# Mutating a nanobody against an S24/S26 peptidase domain protein

The target is a peptidase S24/S26A/S26B/S26C domain-containing protein from Gammaproteobacteria, possibly shown here as a single domain.

Target sequence: MFDVAKVAGISMAPLLMDGDLLLFRKRKNCAAGDIVLYQVNSELLVVKRVDEVKNGAINLISDNRWVESSLALSGLSLDRVIGVVLASLSKRRNFKFQIH

Starting nanobody (VHH) binder: QVQLQESGGGLVQAGSSLRLACAATGSIFSIPAMGWYRQAPGKQRGMVAIILLAGNAFYADSVKGRFTISRDNAKNTVYLQMNSLKPEDTATYYCHAIIVLRRGGREEPYQYWGQGTQVTVSS

The two are predicted to dock like this:
């Protein structure tokens, strides 16, 4: 099952830029190095890189070294993973897909 | 191995219609995305339309309302219905797909491009 989401913000720059479209597989299983969509709460959906998956918990990080999040991104529940990003579509790259 | 086979291009008058088709063949697990890109001489290749496996479609602003993308998942085929063609639509049209292959129990995505089909719209 696949779906699309739009990137908001700069936490995954320069790889993913504000306004990019993400093609993702809906599933909760993921591994370190994956890019995931994560439902922090009912009002906040984020895209982050998986740092570690351990004992049913997940640690997430931003790719952008200039961004630090005040959100607690360690020890998060895997149940809130929405999906794993397969590819992105970048306006900056003339709407070419990039495989992740 | 996976191949994309395009058809349907040609020379037409402005205001005419054409329908492009592109079939994906090979040992394919799934095709999450298919689409059409175009490139005119001296320009970069640009997105025309993309359609997802579930049927969600995206269009470049320049073709909205004139072009319709569709897919037949049983045939792994994507179509582009191009209506009200303009000289500005003249380009080589390329089929593109994100195709998932299953290799040794792994499901991994790859990008594929067709060879291109020429669409020429005369005024």
């Amino acid at each position: 099952m696949f779906d699309v989401a739009k990137v908001a913000g700069i936490s995954m720059a320069p790889l993913l830029m504000d306004g990019d479209l993400l093609l993702f597989r809906k599933r909760k299983n993921c591994a370190a190095g994956d890019i995931v969509l994560y439902q922090v709460n009912s009002e906040l959906l984020v895209v982050k890189r998986v740092d570690e998956v351990k004992n049913g918990a997940i640690n997430l990080i931003s790719d952008n070294r200039w961004v630090e999040s005040s959100l607690a991104l360690s020890g998060l529940s895997l149940d809130r993973v929405i999906g794993v990003v397969l590819a992105s579509l970048s306006k900056r790259r003339n709407f070419k897909f990039q495989i992740h | 191995q996976v191949q994309l086979q395009e058809s349907g291009g040609g020379l037409v008058q402005a205001g005419s219609s054409l329908r492009l088709a592109c079939a994906a063949t090979g040992s394919i697990f799934s095709i999450p995305a298919m689409g059409w890109y175009r490139q005119a001489p001296g320009k970069q290749r640009g997105m025309v339309a993309i359609i997802l496996l579930a049927g969600n479609a995206f269009y470049a602003d320049s073709v909205k309302g004139r072009f319709t993308i569709s897919r037949d998942n049983a045939k792994n085929t994507v179509y582009l219905q191009m209506n009200s063609l303009k000289p500005e639509d003249t380009a080589t049209y390329y089929c593109h797909a994100i195709i998932v292959l299953r290799r040794g129990g792994r499901e991994e995505p790859y990008q594929y491009w067709g060879q291109g089909t020429q669409v020429t719209v005369s005024s």

The site is a largely hydrophobic surface formed by target strand residues, including L21, L23, L86, L89, F95, F97 and I99, together with F2 on a loop and the positively charged R25. The binder meets it with all three CDR loops and part of its framework. Numbering runs sequentially along each chain and follows no antibody scheme.

Every structure and outcome described here comes from computational prediction, and none is measured. Each round mutates the working design, meaning the best so far, and is compared with it.

## Round 1: F29S+L53D

Binder F29 in CDR1 has no consistent target contact, while L53 in CDR2 rests against target F2. What happens when both become polar?

Result: The pair is predicted to be advantageous and is carried forward. S29 makes no lasting contact, and D53 still lies against F2. Binder P32 now reaches target L86, and binder Q44 hydrogen-bonds to target N94. Shedding exposed hydrophobic surface may help, but neither mutation can be credited alone.

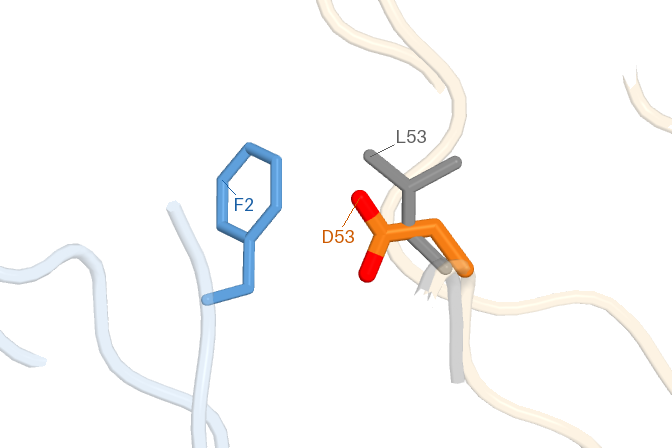
L53D beside target F2, with the old side chain gray, the new one orange and the target's residues blue. Dashes in these pictures mark polar contacts in a single prediction; some don't hold up in repeat predictions, and the text doesn't count them.

## Round 2: A57I

Binder A57 in CDR2 has no regular partner on the target. Does a larger, branched side chain matter here?

Result: A57I outperforms the working design in silico and is kept. I57 has no regular partner either, and binder Q44, L52 and I98 lose contact with target N94, V4 and L23, respectively. The contacts do not explain the gain.

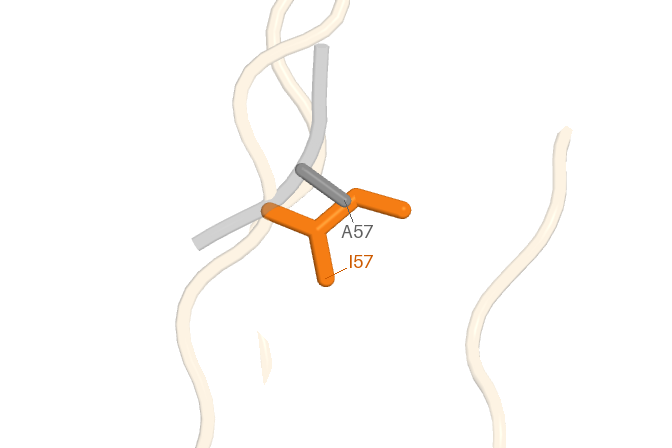
A57I, with no target residue near enough to draw.

## Round 3: Q111H

In the current working design, Q111 of CDR3 leans on target I99. How does histidine fare in its place?

Result: The mutation is predicted to be neutral, and Q111 stays. H111 lies against both target F97 and I99, so its polar ring seems an adequate substitute that brings no net benefit.

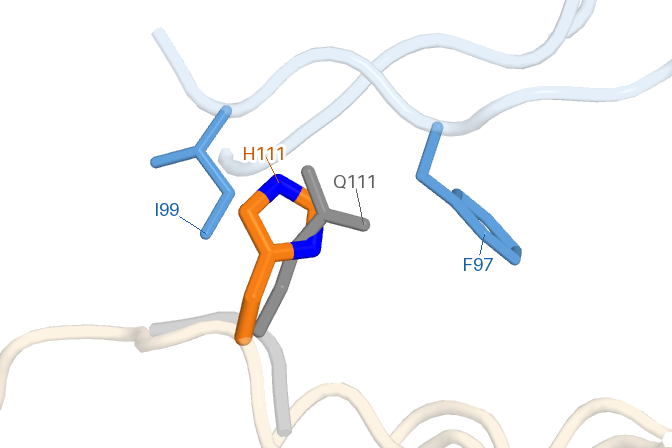
Q111H with target F97 and I99.

## Round 4: I50V

Binder I50 in CDR2 nestles against target L89 and F97. What does trimming one carbon do?

Result: I50V is computed to be unfavorable and is dropped. Valine keeps the contact with F97 but loses L89, suggesting that isoleucine's extra length is needed to span this hydrophobic patch.

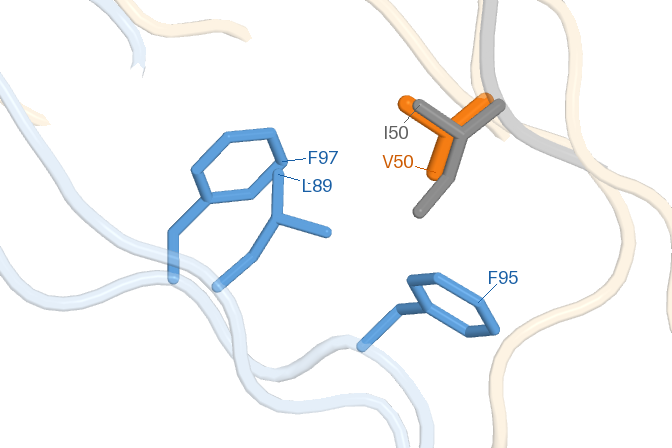
I50V with target L89, F95 and F97.

## Round 5: I50P+I98D

Binder I50 touches target L89 and F97, and I98 in CDR3 touches target F97 and I99. What follows from placing proline and aspartate there?

Result: The pair is predicted to be severely damaging, so both isoleucines stay. The variant cannot be placed reliably on the target, leaving its contacts unknown. Proline may distort the binder's strand, and aspartate would bring a charge to a nonpolar surface, but their effects cannot be separated.

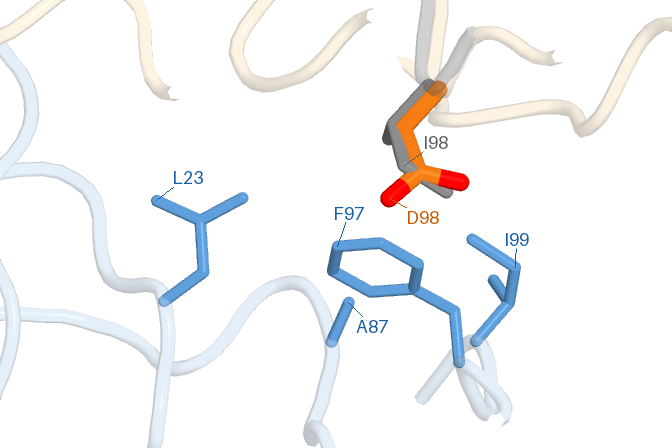
I98D laid onto the earlier design's pose, with target L23, A87, F97 and I99.

## Round 6: P32G

Binder P32 in CDR1 sits against target F2, L23 and L86. What is the effect of removing its ring?

Result: P32G is predicted to be beneficial and joins the working design. G32 only grazes F2 and L23, but other binder residues adjust. S30 trades its contact with target F2 for a hydrogen bond to target R25, L52 reaches target L23, and D53 hydrogen-bonds to the backbone of F2. A smaller, more flexible residue plausibly lets CDR1 and CDR2 settle into a better fit.

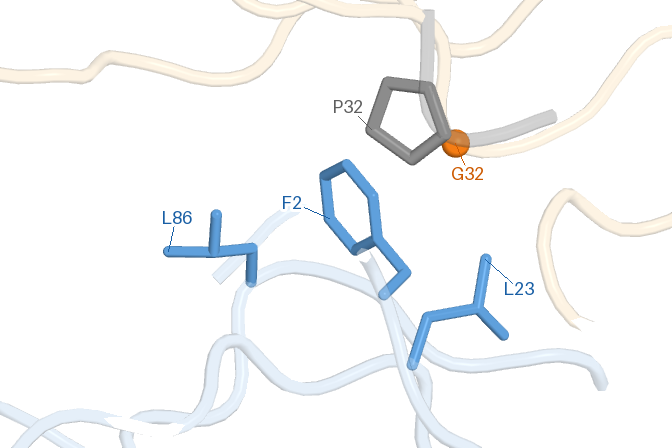
P32G with target F2, L23 and L86.

## Round 7: P109L

Binder P109 in CDR3 rests on target L86 and I99. How does leucine compare?

Result: P109L underperforms in silico and is set aside. Leucine keeps both partners and adds target F2, while binder D53 reaches target M1. However, binder E107 loses a salt bridge to target R27, and binder L52 and F58 part from target L23 and K91. The added bulk may gain local contact at the expense of the wider fit.

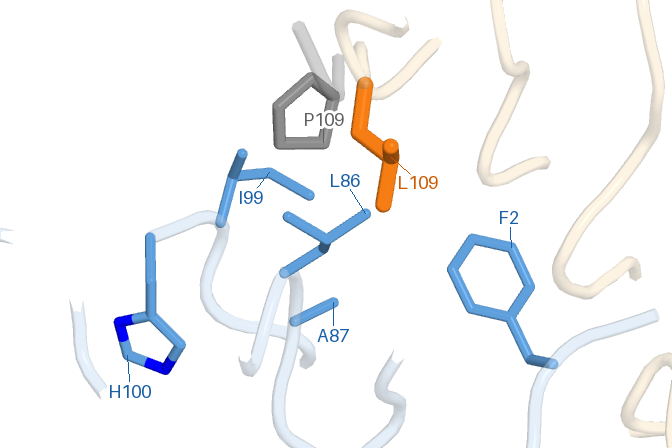
P109L with target F2, L86, A87, I99 and H100.

## Round 8: I31Y

Binder I31 in CDR1 only brushes target F2. What does a large aromatic side chain do here?

Result: The change is computed to be unfavorable, and I31 remains. Tyrosine makes similarly faint contact with F2, and binder Q111 loses a hydrogen bond to the backbone of target F97. Nothing local explains the outcome, so the effect may be indirect.

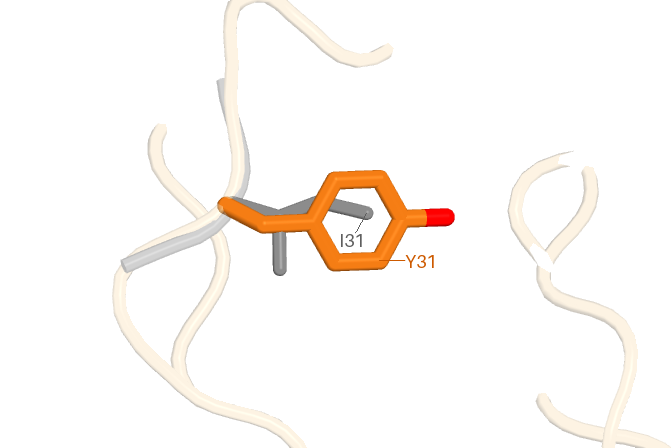
I31Y, with no target residue within drawing range.

## Round 9: Q111A

Binder Q111 now hydrogen-bonds to the backbone of target F97 as well as touching I99. What happens when it is shortened to alanine?

Result: Q111A is predicted to be strongly deleterious and is discarded. Alanine still touches I99, but the hydrogen bond is gone. Binder L52 also loses target L23, and binder F58 loses target L89 and K91. Since histidine is tolerated in an earlier working design, this position probably needs both reach and polarity.

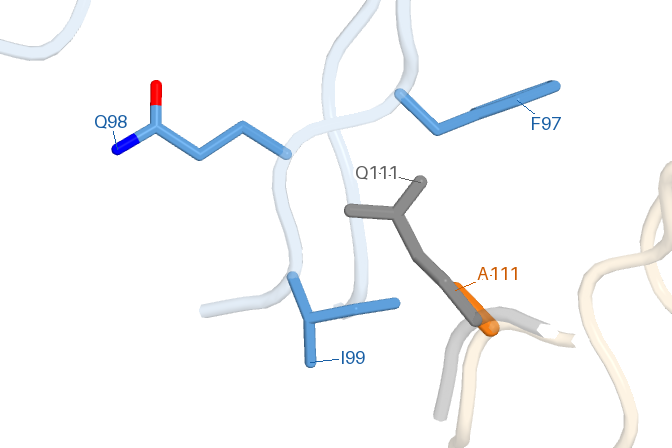
Q111A with target F97, Q98 and I99.

## Round 10: F58Y+Y110L

Binder F58 in CDR2 lies among target L21, L89, K91 and F95, whereas Y110 in CDR3 scarcely meets target I99. How does the design respond to tyrosine at 58 and leucine at 110?

Result: The pair underperforms in silico and is not kept. Y58 holds on to L21 and F95 only, L110 remains marginal, and binder L52 loses target L23. The new hydroxyl may fit poorly in this mostly nonpolar patch, though Y110L could also contribute.

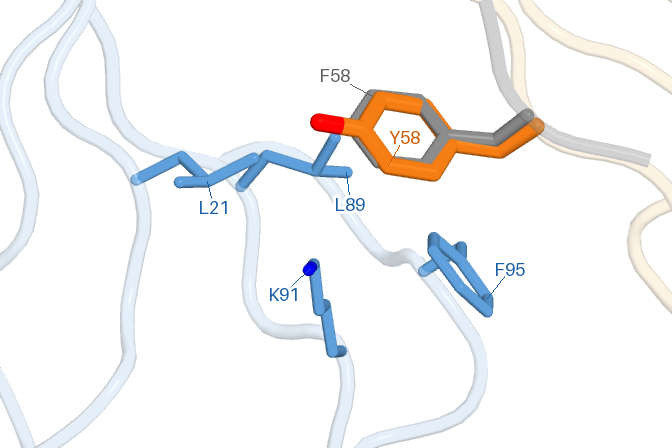
F58Y with target L21, L89, K91 and F95.

## Round 11: P109Y

Binder P109 contacts target L86 and I99. What if tyrosine takes its place?

Result: P109Y is computed to be highly unfavorable, and proline stays. No dependable arrangement of the complex emerges. Together with P109L, this suggests that the position calls for proline's compact shape or its restraint on the CDR3 backbone.

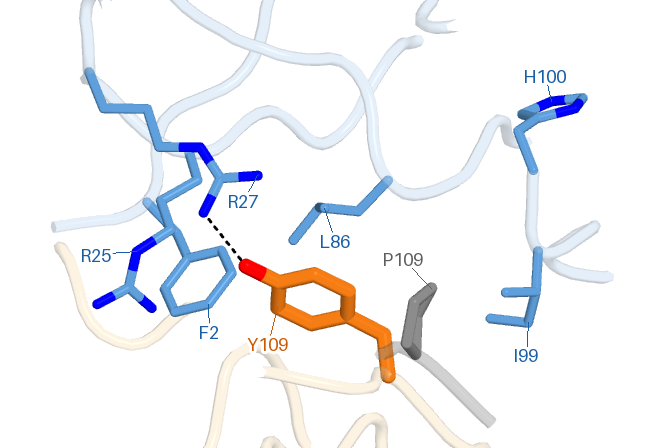
P109Y with target F2, R25, R27, L86, I99 and H100.

## Round 12: A54I+E107Y

Binder A54 in CDR2 skims target F2 and V4, while E107 in CDR3 forms salt bridges with target R25 and R27. What do larger, uncharged residues do at these positions?

Result: This combination is predicted to be very damaging and is dropped. The binder shifts on the target, and neither new residue holds a contact. Binder S30 and D53 lose their hydrogen bonds, and binder I50 loses target F95. Removing the charge that pairs with the arginines is a likely cause, but A54I may share the blame.

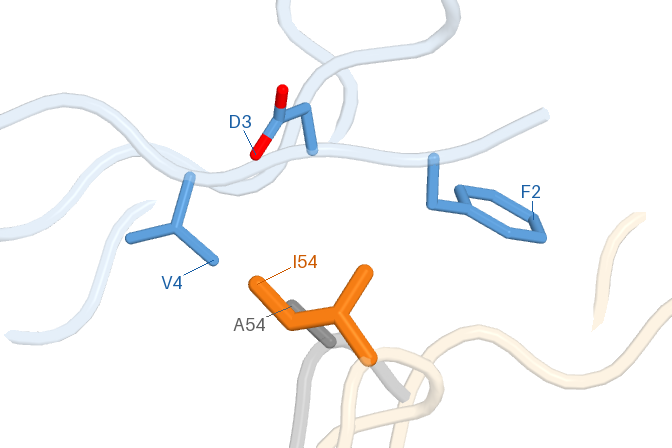
A54I with target F2, D3 and V4.

## Round 13: L52V+D53F

In CDR2, binder L52 touches target L23 and F97, and D53 both touches target F2 and hydrogen-bonds to its backbone. How do valine and phenylalanine fare?

Result: The variant underperforms by a wide margin in silico and is discarded. V52 has only glancing contact with target V4 and L23, and F53 finds no stable partner. Binder S30 moves from target R25 to F2, binder A54 meets target D3, and binder I50 and F58 lose target F95 and K91. Shorter reach at 52 and the missing hydrogen bond at 53 may both count.

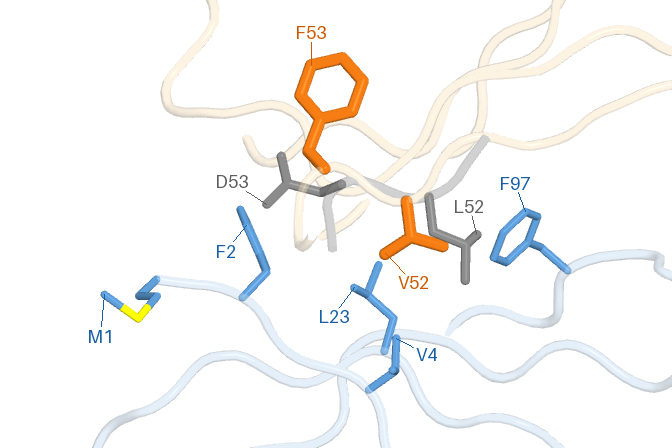
L52V+D53F with target M1, F2, V4, L23 and F97.

## Round 14: D53N

Binder D53 lies against target F2 and bonds to its backbone. Does asparagine, similar in shape but uncharged, behave differently?

Result: D53N is predicted to be deleterious, so aspartate is retained. N53 still touches F2 but lacks the hydrogen bond, and binder I50 loses target L89. The carboxylate is probably the better acceptor for this stretch of backbone.

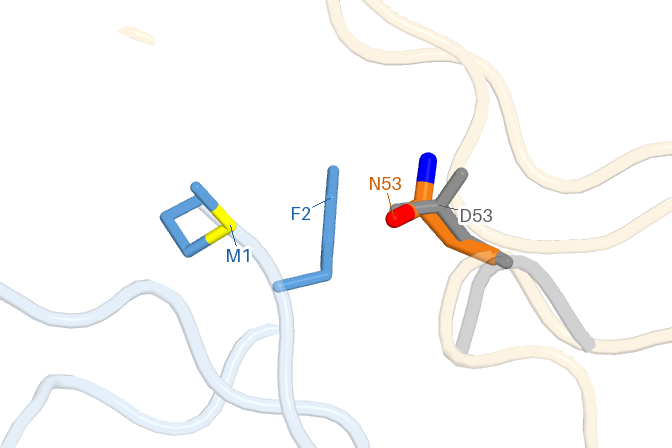
D53N with target M1 and F2.

## Round 15: A33L

Binder A33 in CDR1 sits against target F97. What comes of offering that ring a larger hydrophobic partner?

Result: A33L is computed to be strongly unfavorable and is not adopted. The prediction yields no trustworthy binding geometry. Alanine likely fills a tight space that cannot accommodate leucine.

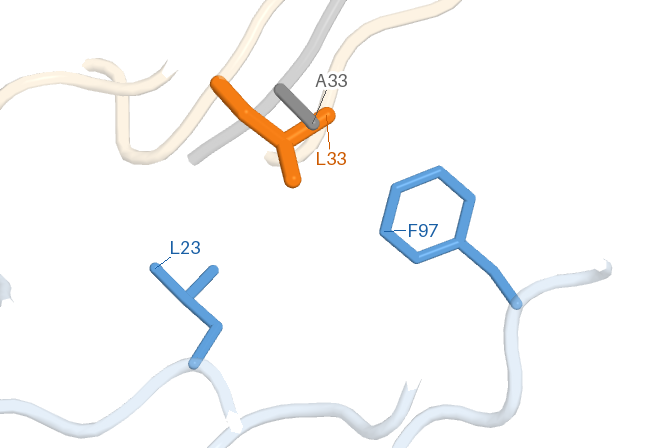
A33L with target L23 and F97.

## Round 16: S30D

Binder S30 in CDR1 hydrogen-bonds to target R25. What does a negative charge do here?

Result: S30D is predicted to be tolerated without being an improvement, and S30 stays. D30 forms a salt bridge with R25, lies against it and target F2, and hydrogen-bonds to the backbone of target M1. Binder A54 also settles on target V4. The cost of stripping water from the charged groups may offset these additions.

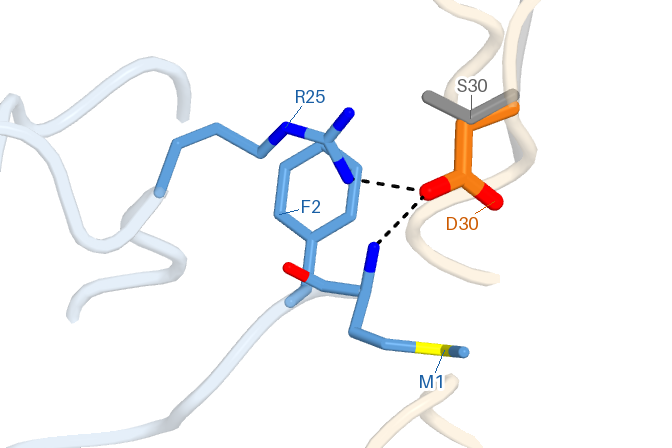
S30D with target M1, F2 and R25.

## Round 17: Q111L

Binder Q111 bonds to the backbone of target F97 and rests on I99. How does a nonpolar residue of similar size compare?

Result: Q111L underperforms in silico, and glutamine is kept. Leucine touches F97 and I99 without the hydrogen bond, and binder E107 loses its salt bridge to target R27. With histidine neutral and alanine very costly, bulk appears to supply part of what this position needs, and polarity the rest.

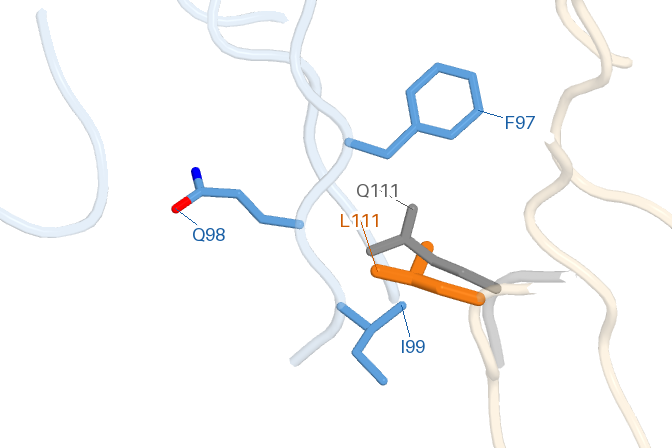
Q111L with target F97, Q98 and I99.

## The final design: F29S+P32G+L53D+A57I

The best design overall carries the mutations from rounds 1, 2 and 6. It far outperforms the starting nanobody in silico, although its interface is predicted with only moderate confidence.

Final sequence: QVQLQESGGGLVQAGSSLRLACAATGSISSIGAMGWYRQAPGKQRGMVAIILDAGNIFYADSVKGRFTISRDNAKNTVYLQMNSLKPEDTATYYCHAIIVLRRGGREEPYQYWGQGTQVTVSS

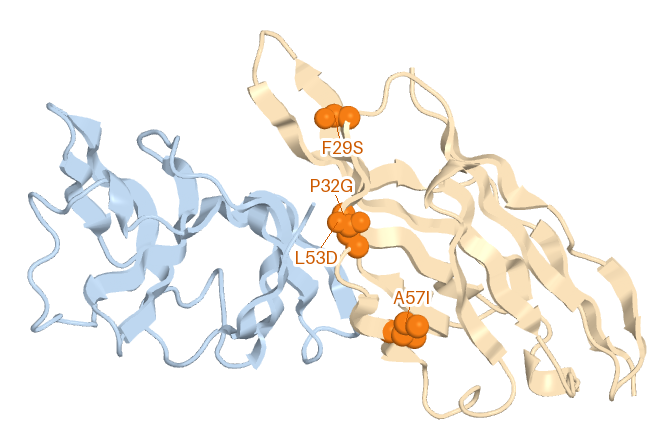
The whole final complex, with the target pale blue, the binder pale orange and the side chains that differ from the start as orange spheres.

## What this target wants from a binder

The predictions favor a closely fitted hydrophobic center. Binder A33, I50, L52, H96 and I98 gather around target F97, binder F58 covers target L21, L89, K91 and F95, and binder P109 meets target L86 and I99. The preferred side chains are a small one at 33, isoleucine at 50 and proline at 109. Keeping L52, F58 and I98 also looks favorable, though each is changed only alongside another mutation. Framework M47 and Y37 engage target F95 and its backbone, respectively, but are untested.

Around that center, the models favor specific polar partners: aspartate at 53 for the backbone of target F2, a long polar residue at 111 beside target F97, serine or aspartate at 30 for target R25, and probably glutamate at 107 for target R25 and R27. Glycine at 32 and isoleucine at 57 are favored despite making little or no direct contact.

The predictions argue against added bulk at binder positions 31, 33 and 109, shorter side chains at 50 and 111, and loss of the charge at 53. Less directly, they also disfavor proline or charge in place of the central isoleucines. Extra contacts at a mutated position do not by themselves improve predicted binding, so each mutation is best judged by its effect on the whole interface.